Engineer: The target is an effector protein from Phytoplasma, possibly just one domain of it: MVYAGQVYSEIKKTDSSEQLFDSSETKIEFLRSKIDDLSRKRNSILKEINRIEETLSFHLKIRSKKNPNVSERNSSFLKFQISFLKEKKSFLKKNLEQINLEQIDLEIQLRKKIYSLKK

The starting binder is a nanobody, numbered sequentially along its chain rather than by an antibody scheme: QVQLVESGGGLVQAGGSLRLSCAVSGRTDLVAAVGWFRQAPGKEREFVAGIALRSGKTYVADSAKGRFTISRDNAKNSVYLQMDSLKPEDTALYYCAAMTLNPRTTELTMDSFQYWGQGTQVTVSS

Modelled complex:
């Protein structure tokens, strides 16, 4: 059964004859674009995780040095921000896993579509 | 796009109490933490209290411990600062500010708070 569920400039299907070669190439381009978008999102998240890890490492190193002057290292504001960064890192890692799973699915779809055109 | 609006400021005598409210609107699902800050004339803005919205953990500056309590009402998307035993040195413009889960906010400074309210004045008289 064919329905206008995908973006085809005219006609369509998950596989019917109405949008022959243009529909197939448009779907391949759409899948490639989505994978590129996911790759950019992944790289942005990885950069942010690296920045968080560097910041945490710096402040944990300072905290491990016992110092009679307890001002900046023990302030409630610093503890607030460290706790937030740990939560943010955990959230970003969860999003990264979702992106990885979605990309694997899209790459499988892309390979299937390309293979069906080589026939 | 997060918007913050403070309310509840005013004039109060020393030893009195005030409750400040911070109404958060817009993409509230992106807000990870809310902090209260204050700035007296001629002084730098300083941290007063903060709450991490997912864990519920609260943090209060040493100058306010035992006197100020931060809390939240998730149903109203609001954060409150209960200020008790007020002193003249608490006189300041009080701001609420939000940190989001935006990938660009890793700094451990006031710059990590991307969205700020306009402030509400608290004046404590002798």
């Amino acid at each position: 059964m064919v329905y206008a569920g995908q973006v085809y400039s005219e006609i369509k299907k998950t596989d019917s004859s109405e949008q022959l070669f243009d529909s197939s190439e448009t779907k391949i381009e759409f899948l490639r674009s989505k994978i590129d978008d996911l790759s950019r999102k992944r790289n942005s998240i990885l950069k942010e995780i690296n920045r968080i890890e560097e910041t945490l490492s710096f402040h944990l190193k300072i905290r491990s040095k016992k110092n009679p002057n307890v001002s900046e290292r023990n302030s409630s504001f610093l503890k607030f921000q460290i706790s937030f960064l740990k939560e943010k890192k955990s959230f970003l890692k969860k999003n990264l896993e979702q992106i990885n799973l979605e990309q694997i699915d899209l790459e499988i779809q892309l390979r299937k579509k390309i293979y069906s055109l080589k026939k | 796009q997060v918007q913050l609006v403070e309310s509840g400021g005013g004039l109060v005598q020393a030893g009195g109490s005030l409750r400040l409210s911070c109404a958060v609107s817009g993409r509230t699902d992106l807000v990870a933490a809310v902090g209260w800050f204050r700035q007296a004339p001629g002084k730098e803005r300083e941290f007063v209290a903060g709450i991490a919205l997912r864990s519920g953990k609260t943090y209060v500056a040493d100058s306010a411990k035992g006197r100020f309590t931060i809390s939240r009402d998730n149903a109203k998307n609001s954060v409150y600062l209960q200020m008790d035993s007020l002193k003249p040195e608490d006189t300041a413009l009080y701001y609420c500010a939000a940190m989001t889960l935006n990938p660009r906010t890793t700094e451990l400074t006031m710059d990590s708070f991307q969205y700020w309210g306009q402030g509400t004045q608290v004046t404590v008289s002798s």

How does it sit?

Analyst: It has no reliably predicted position on the target. Every structure and binding effect here is computed, not measured.

Engineer: What does the first round do with the mutation T106V in the binder's CDR3?

Analyst: Predicted affinity is essentially unchanged. Valine replaces threonine's hydroxyl with a methyl and lies against the target's R51, I52, T55 and L85. That mostly nonpolar patch plausibly suits it, but no advantage follows, and the start remains the running best.

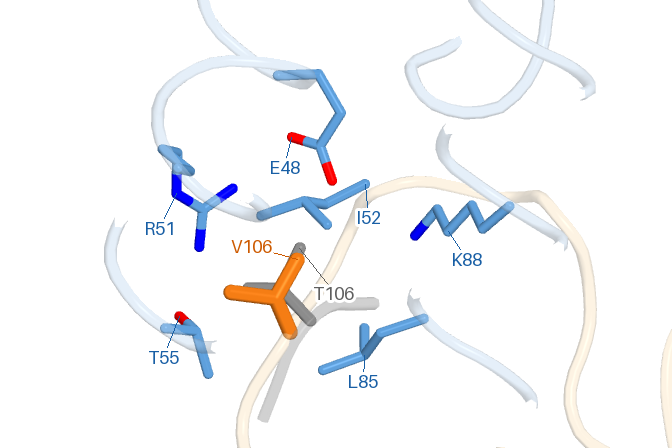
T106V is shown near the target's R51, I52, T55 and L85, with the old side chain gray, the new one orange and target residues blue. Throughout, dashed lines are the polar contacts of just the one model drawn; the discussion ignores those that don't recur across predictions.

Engineer: And Y59L+L108V, in CDR2 and CDR3?

Analyst: The pair gives a predicted loss. Both side chains shrink, but with no dependable pose before or after, neither can be singled out.

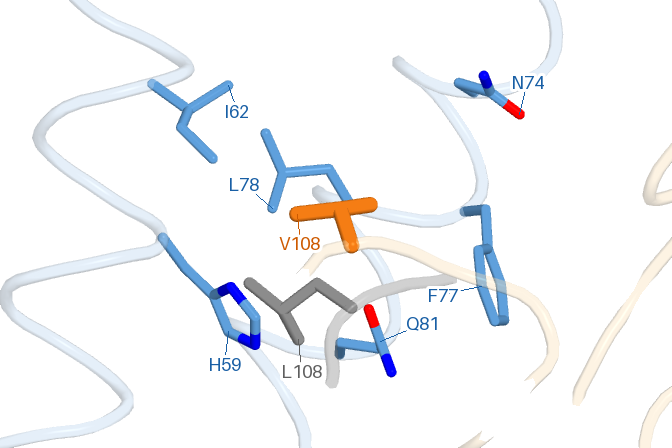
L108V is shown near the target's F77, L78 and Q81, with the old binder laid onto the new pose.

Engineer: What about K57Y in CDR2?

Analyst: Predicted affinity decreases. A positive charge gives way to an aromatic ring, and the binder's placement stays too uncertain to explain the result.

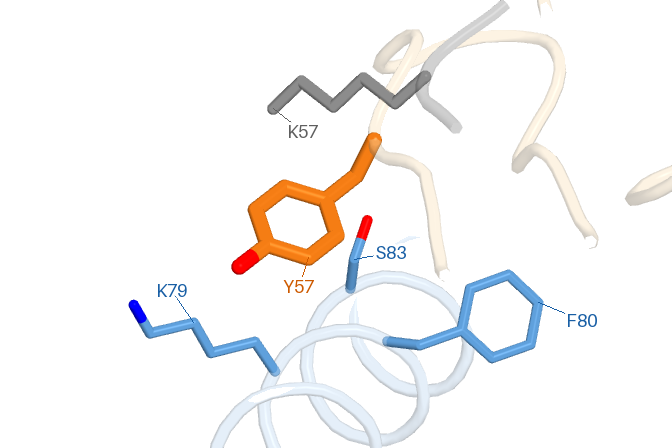
K57Y is shown with the target's K79, F80 and S83.

Engineer: How does V34T+L108F fare?

Analyst: It is expected to be a weaker binder. CDR1 gains a hydroxyl and CDR3 a ring, but no trustworthy contacts show which matters.

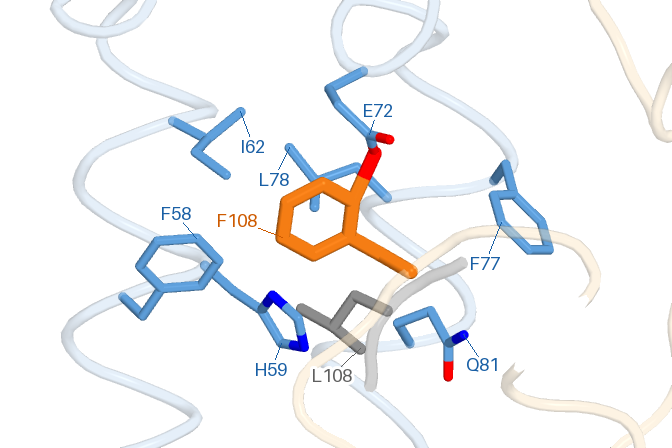
L108F is shown near the target's F58, H59, F77 and L78, with the old binder laid onto the new pose.

Engineer: And A33W in CDR1?

Analyst: The modelled interface deteriorates. Tryptophan needs far more room than alanine, though without a settled pose, crowding is only a guess.

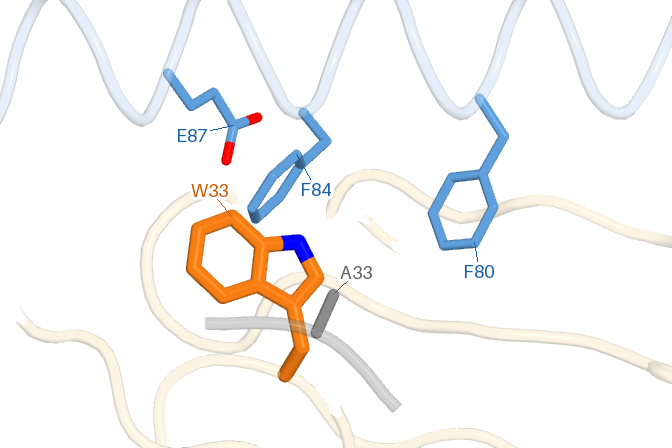
A33W is shown with the target's F80, F84 and E87.

Engineer: What comes of Y59M+T100G?

Analyst: A predicted loss. CDR2 gives up a ring and CDR3 gains backbone flexibility. The pose is still unresolved, so the cause is unclear, and the start stays the running best.

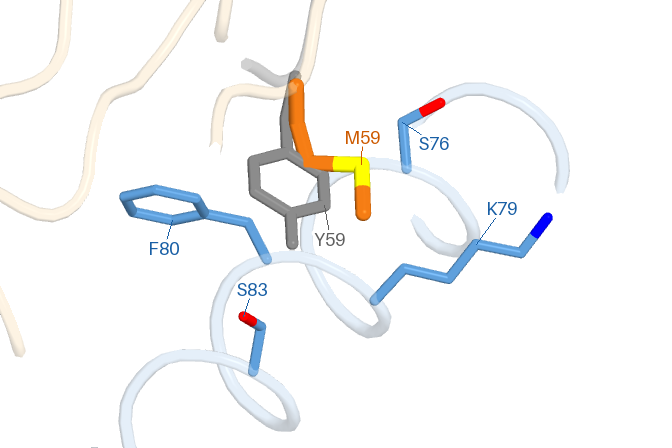
Y59M is shown with the target's S76, K79, F80 and S83.

Engineer: What does M99E do in CDR3?

Analyst: Predicted affinity increases, and this becomes the running best. Where methionine had no reliable placement, glutamate hydrogen-bonds to the target's Q81 and rests against its F84. The carboxylate can accept a bond from the glutamine amide, which methionine does poorly, and that may help fix the binder's position.

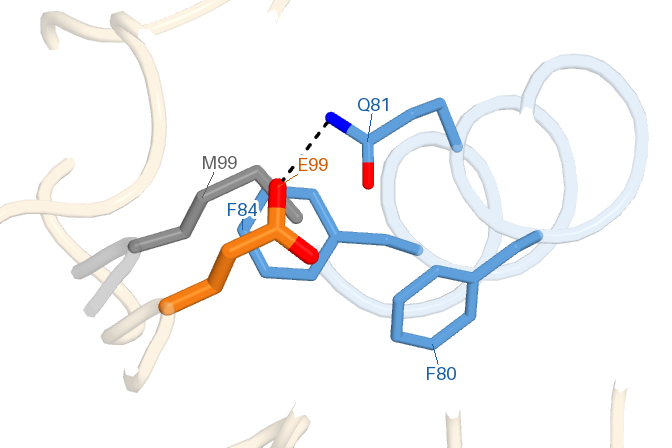
M99E is shown with the target's F80, Q81 and F84.

Engineer: With that carried forward, what about R104T in CDR3?

Analyst: The predicted loss is large. Arginine only grazes the target's K88, yet with the short, branched threonine the pose becomes uncertain. So light a contact doesn't explain the drop; arginine's charge or its influence on loop shape may matter.

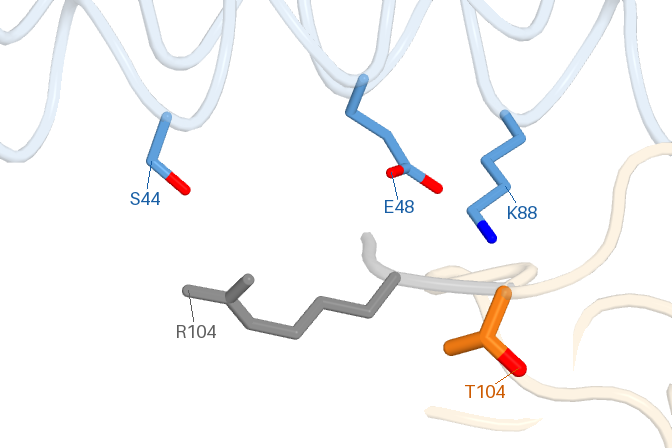
R104T is shown near the target's S44, E48 and K88, with the variant laid onto the earlier design's pose.

Engineer: And T109S, in the same loop?

Analyst: The modelled interface deteriorates. Threonine just brushes the target's F77 and Q81, and with serine no reliable pose remains. The missing methyl might have steadied the loop, but the contacts say little.

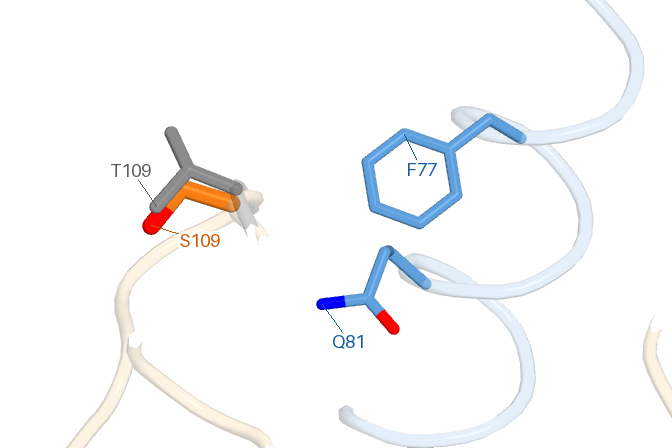
T109S is shown with the target's F77 and Q81.

Engineer: How about L101F+E107H, both in CDR3?

Analyst: Together they give a predicted gain and join M99E in the running best. Leucine lay against the target's F91, whereas phenylalanine spans its F84, E87, K88 and F91. A broad ring plausibly suits those aromatics and the long side chains between them. At binder position 107, a negative charge goes, and histidine skims the target's Q81 just as glutamate did. Neither mutation appears alone, so they share the credit.

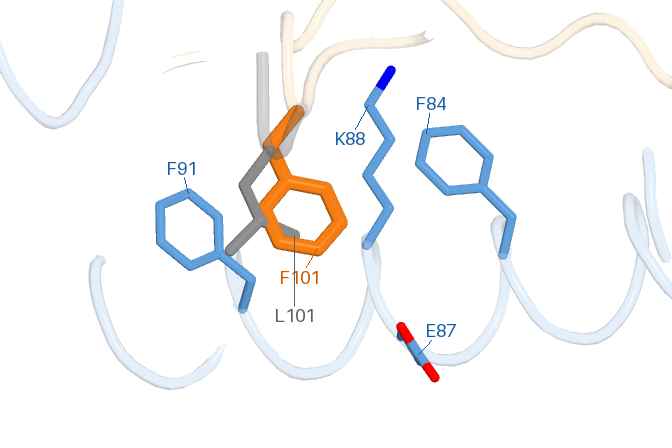
L101F is shown with the target's F84, E87, K88 and F91.

Engineer: What does Y59L do by itself on this design?

Analyst: Predicted affinity holds about level. Tyrosine lies against the target's K79 and F80 and hydrogen-bonds to S83. Leucine keeps that packing and adds the target's S76, but has no hydroxyl for the bond. Elsewhere, binder A33 meets target F84, while backbone hydrogen bonds disappear from binder V60 to target S76, and from binder N102 and T105 to target K88. The changes may offset one another, and tyrosine stays.

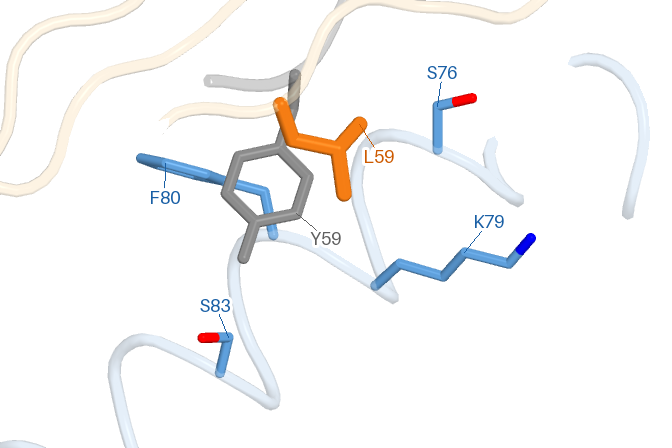
Y59L is shown with the target's S76, K79, F80 and S83.

Engineer: And A52L in CDR2?

Analyst: This is expected to be a stronger binder, and it becomes the running best. Alanine hardly reaches the target's F80 and E87, while leucine settles against F80, S83, F84 and E87, probably filling space beside the two rings. Binder A33 also gains contact with target F84, and binder H107 with target R51 and I52. The gain comes despite binder T105 losing its backbone bond to target K88, and binder T106 leaving target I52.

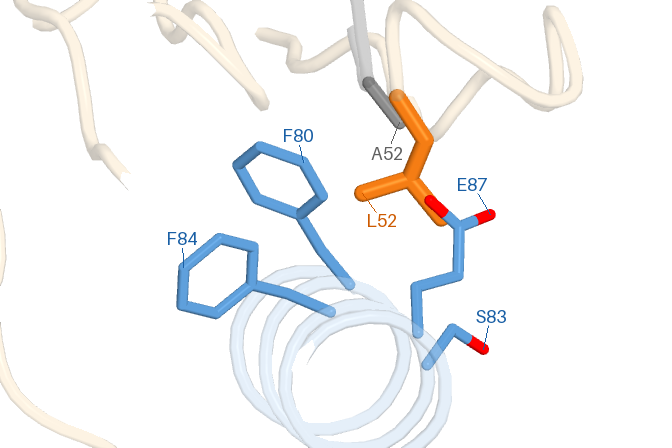
A52L is shown with the target's F80, S83, F84 and E87.

Engineer: What happens with L52D+H107A?

Analyst: Predicted affinity decreases sharply, and the pose is no longer dependable. Aspartate replaces leucine's packing with a negative charge near the target's phenylalanines and its acidic E87, likely a poor match. Alanine removes a histidine that hydrogen-bonds to the target's E48 and T55 and lies against R51, I52, T55 and L85. Either change, or both, could be responsible.

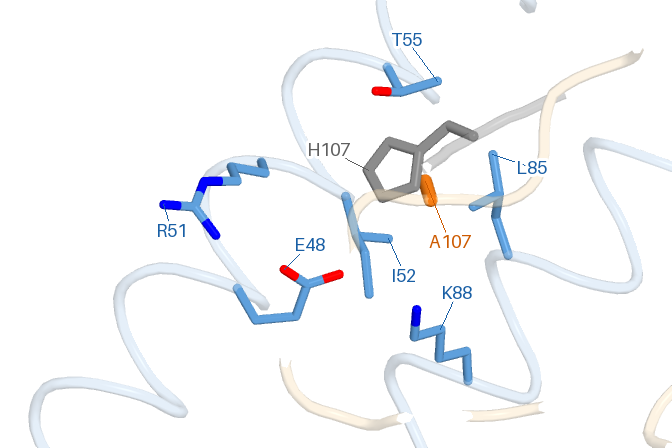
H107A is shown with the target's E48, R51, I52, T55, L85 and K88.

Engineer: What about L108H in CDR3?

Analyst: The modelled interface is about as good as before. Leucine nestles among the target's T55, L78, Q81, I82 and L85. Histidine instead touches the target's T55, F84, L85 and K88, hydrogen-bonds to E48, and makes a backbone bond to T55. Binder T100 gains a backbone bond to target K88, and binder P103 meets target L92. However, binder E99 loses its bond to target Q81, and binder F101 and H107 leave target F84 and I52, respectively. It looks like an even exchange of contacts, and leucine stays.

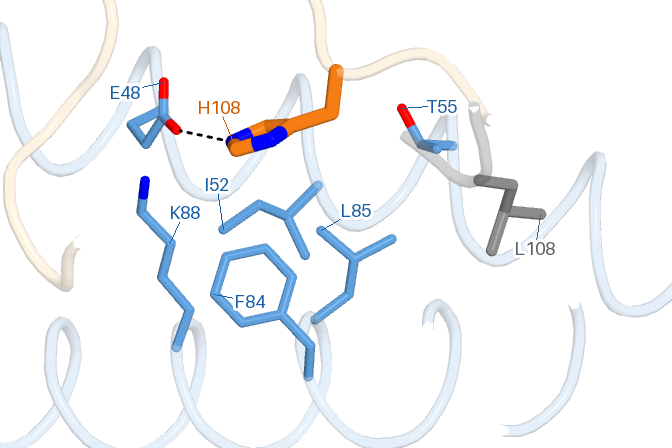
L108H is shown near the target's E48, T55, F84, L85 and K88, with the old binder laid onto the new pose.

Engineer: And A33V in CDR1?

Analyst: The result is a predicted loss. Valine touches the target's F80 and F84 as alanine does, but the pose shifts. Binder Y59 gains packing on target S83, and binder L108 gains target F80 and a backbone bond to Q81. Meanwhile binder A32 leaves target F84, binder E99 loses its bond to target Q81, and binder R104 loses its backbone bond to target E48. The extra bulk may push the binder out of place, which would also fit the tryptophan result.

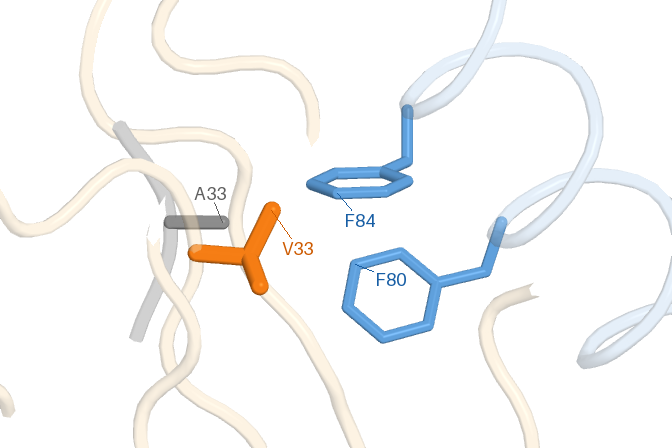
A33V is shown with the target's F80 and F84.

Engineer: Which design comes out best overall?

Analyst: It carries A52L+M99E+L101F+E107H and is expected to be a much stronger binder than the start, though its modelled interface is only moderately certain. Its sequence is: QVQLVESGGGLVQAGGSLRLSCAVSGRTDLVAAVGWFRQAPGKEREFVAGILLRSGKTYVADSAKGRFTISRDNAKNSVYLQMDSLKPEDTALYYCAAETFNPRTTHLTMDSFQYWGQGTQVTVSS

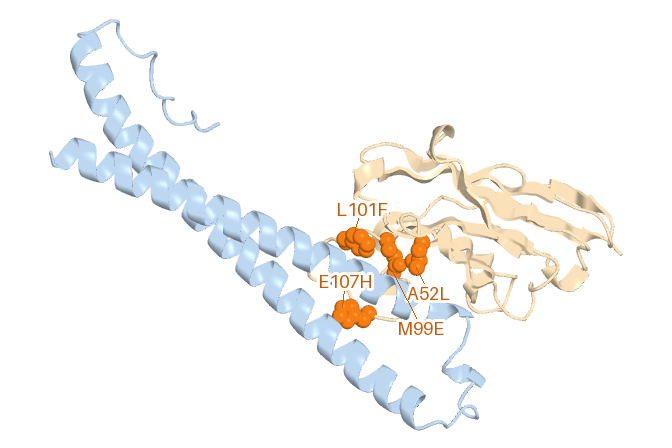
The whole final complex is shown with the target pale blue, the binder pale orange, and side chains that differ from the start as orange spheres.

Engineer: So what does this target want from a binder?

Analyst: The predictions favor covering a helical face around the target's F77, F80, F84 and F91 with fitted nonpolar side chains. The binder supplies leucine at 52, phenylalanine at 101, a small alanine at 33, and the rings of framework F37 and F47 and CDR3 F113.

They also favor hydrogen-bond partners around that packing: binder E99 and S112 for target Q81, binder S55 for target E87, and binder H107 for target E48 and T55. The evidence for F101 and H107 comes only from paired mutations. Binder positions 59 and 108 allow some latitude, with leucine and histidine, respectively, giving no predicted change.

The predictions argue against enlarging binder A33, against threonine at 104 or serine at 109 despite the light contacts seen there, and against combining a negative charge at 52 with alanine at 107.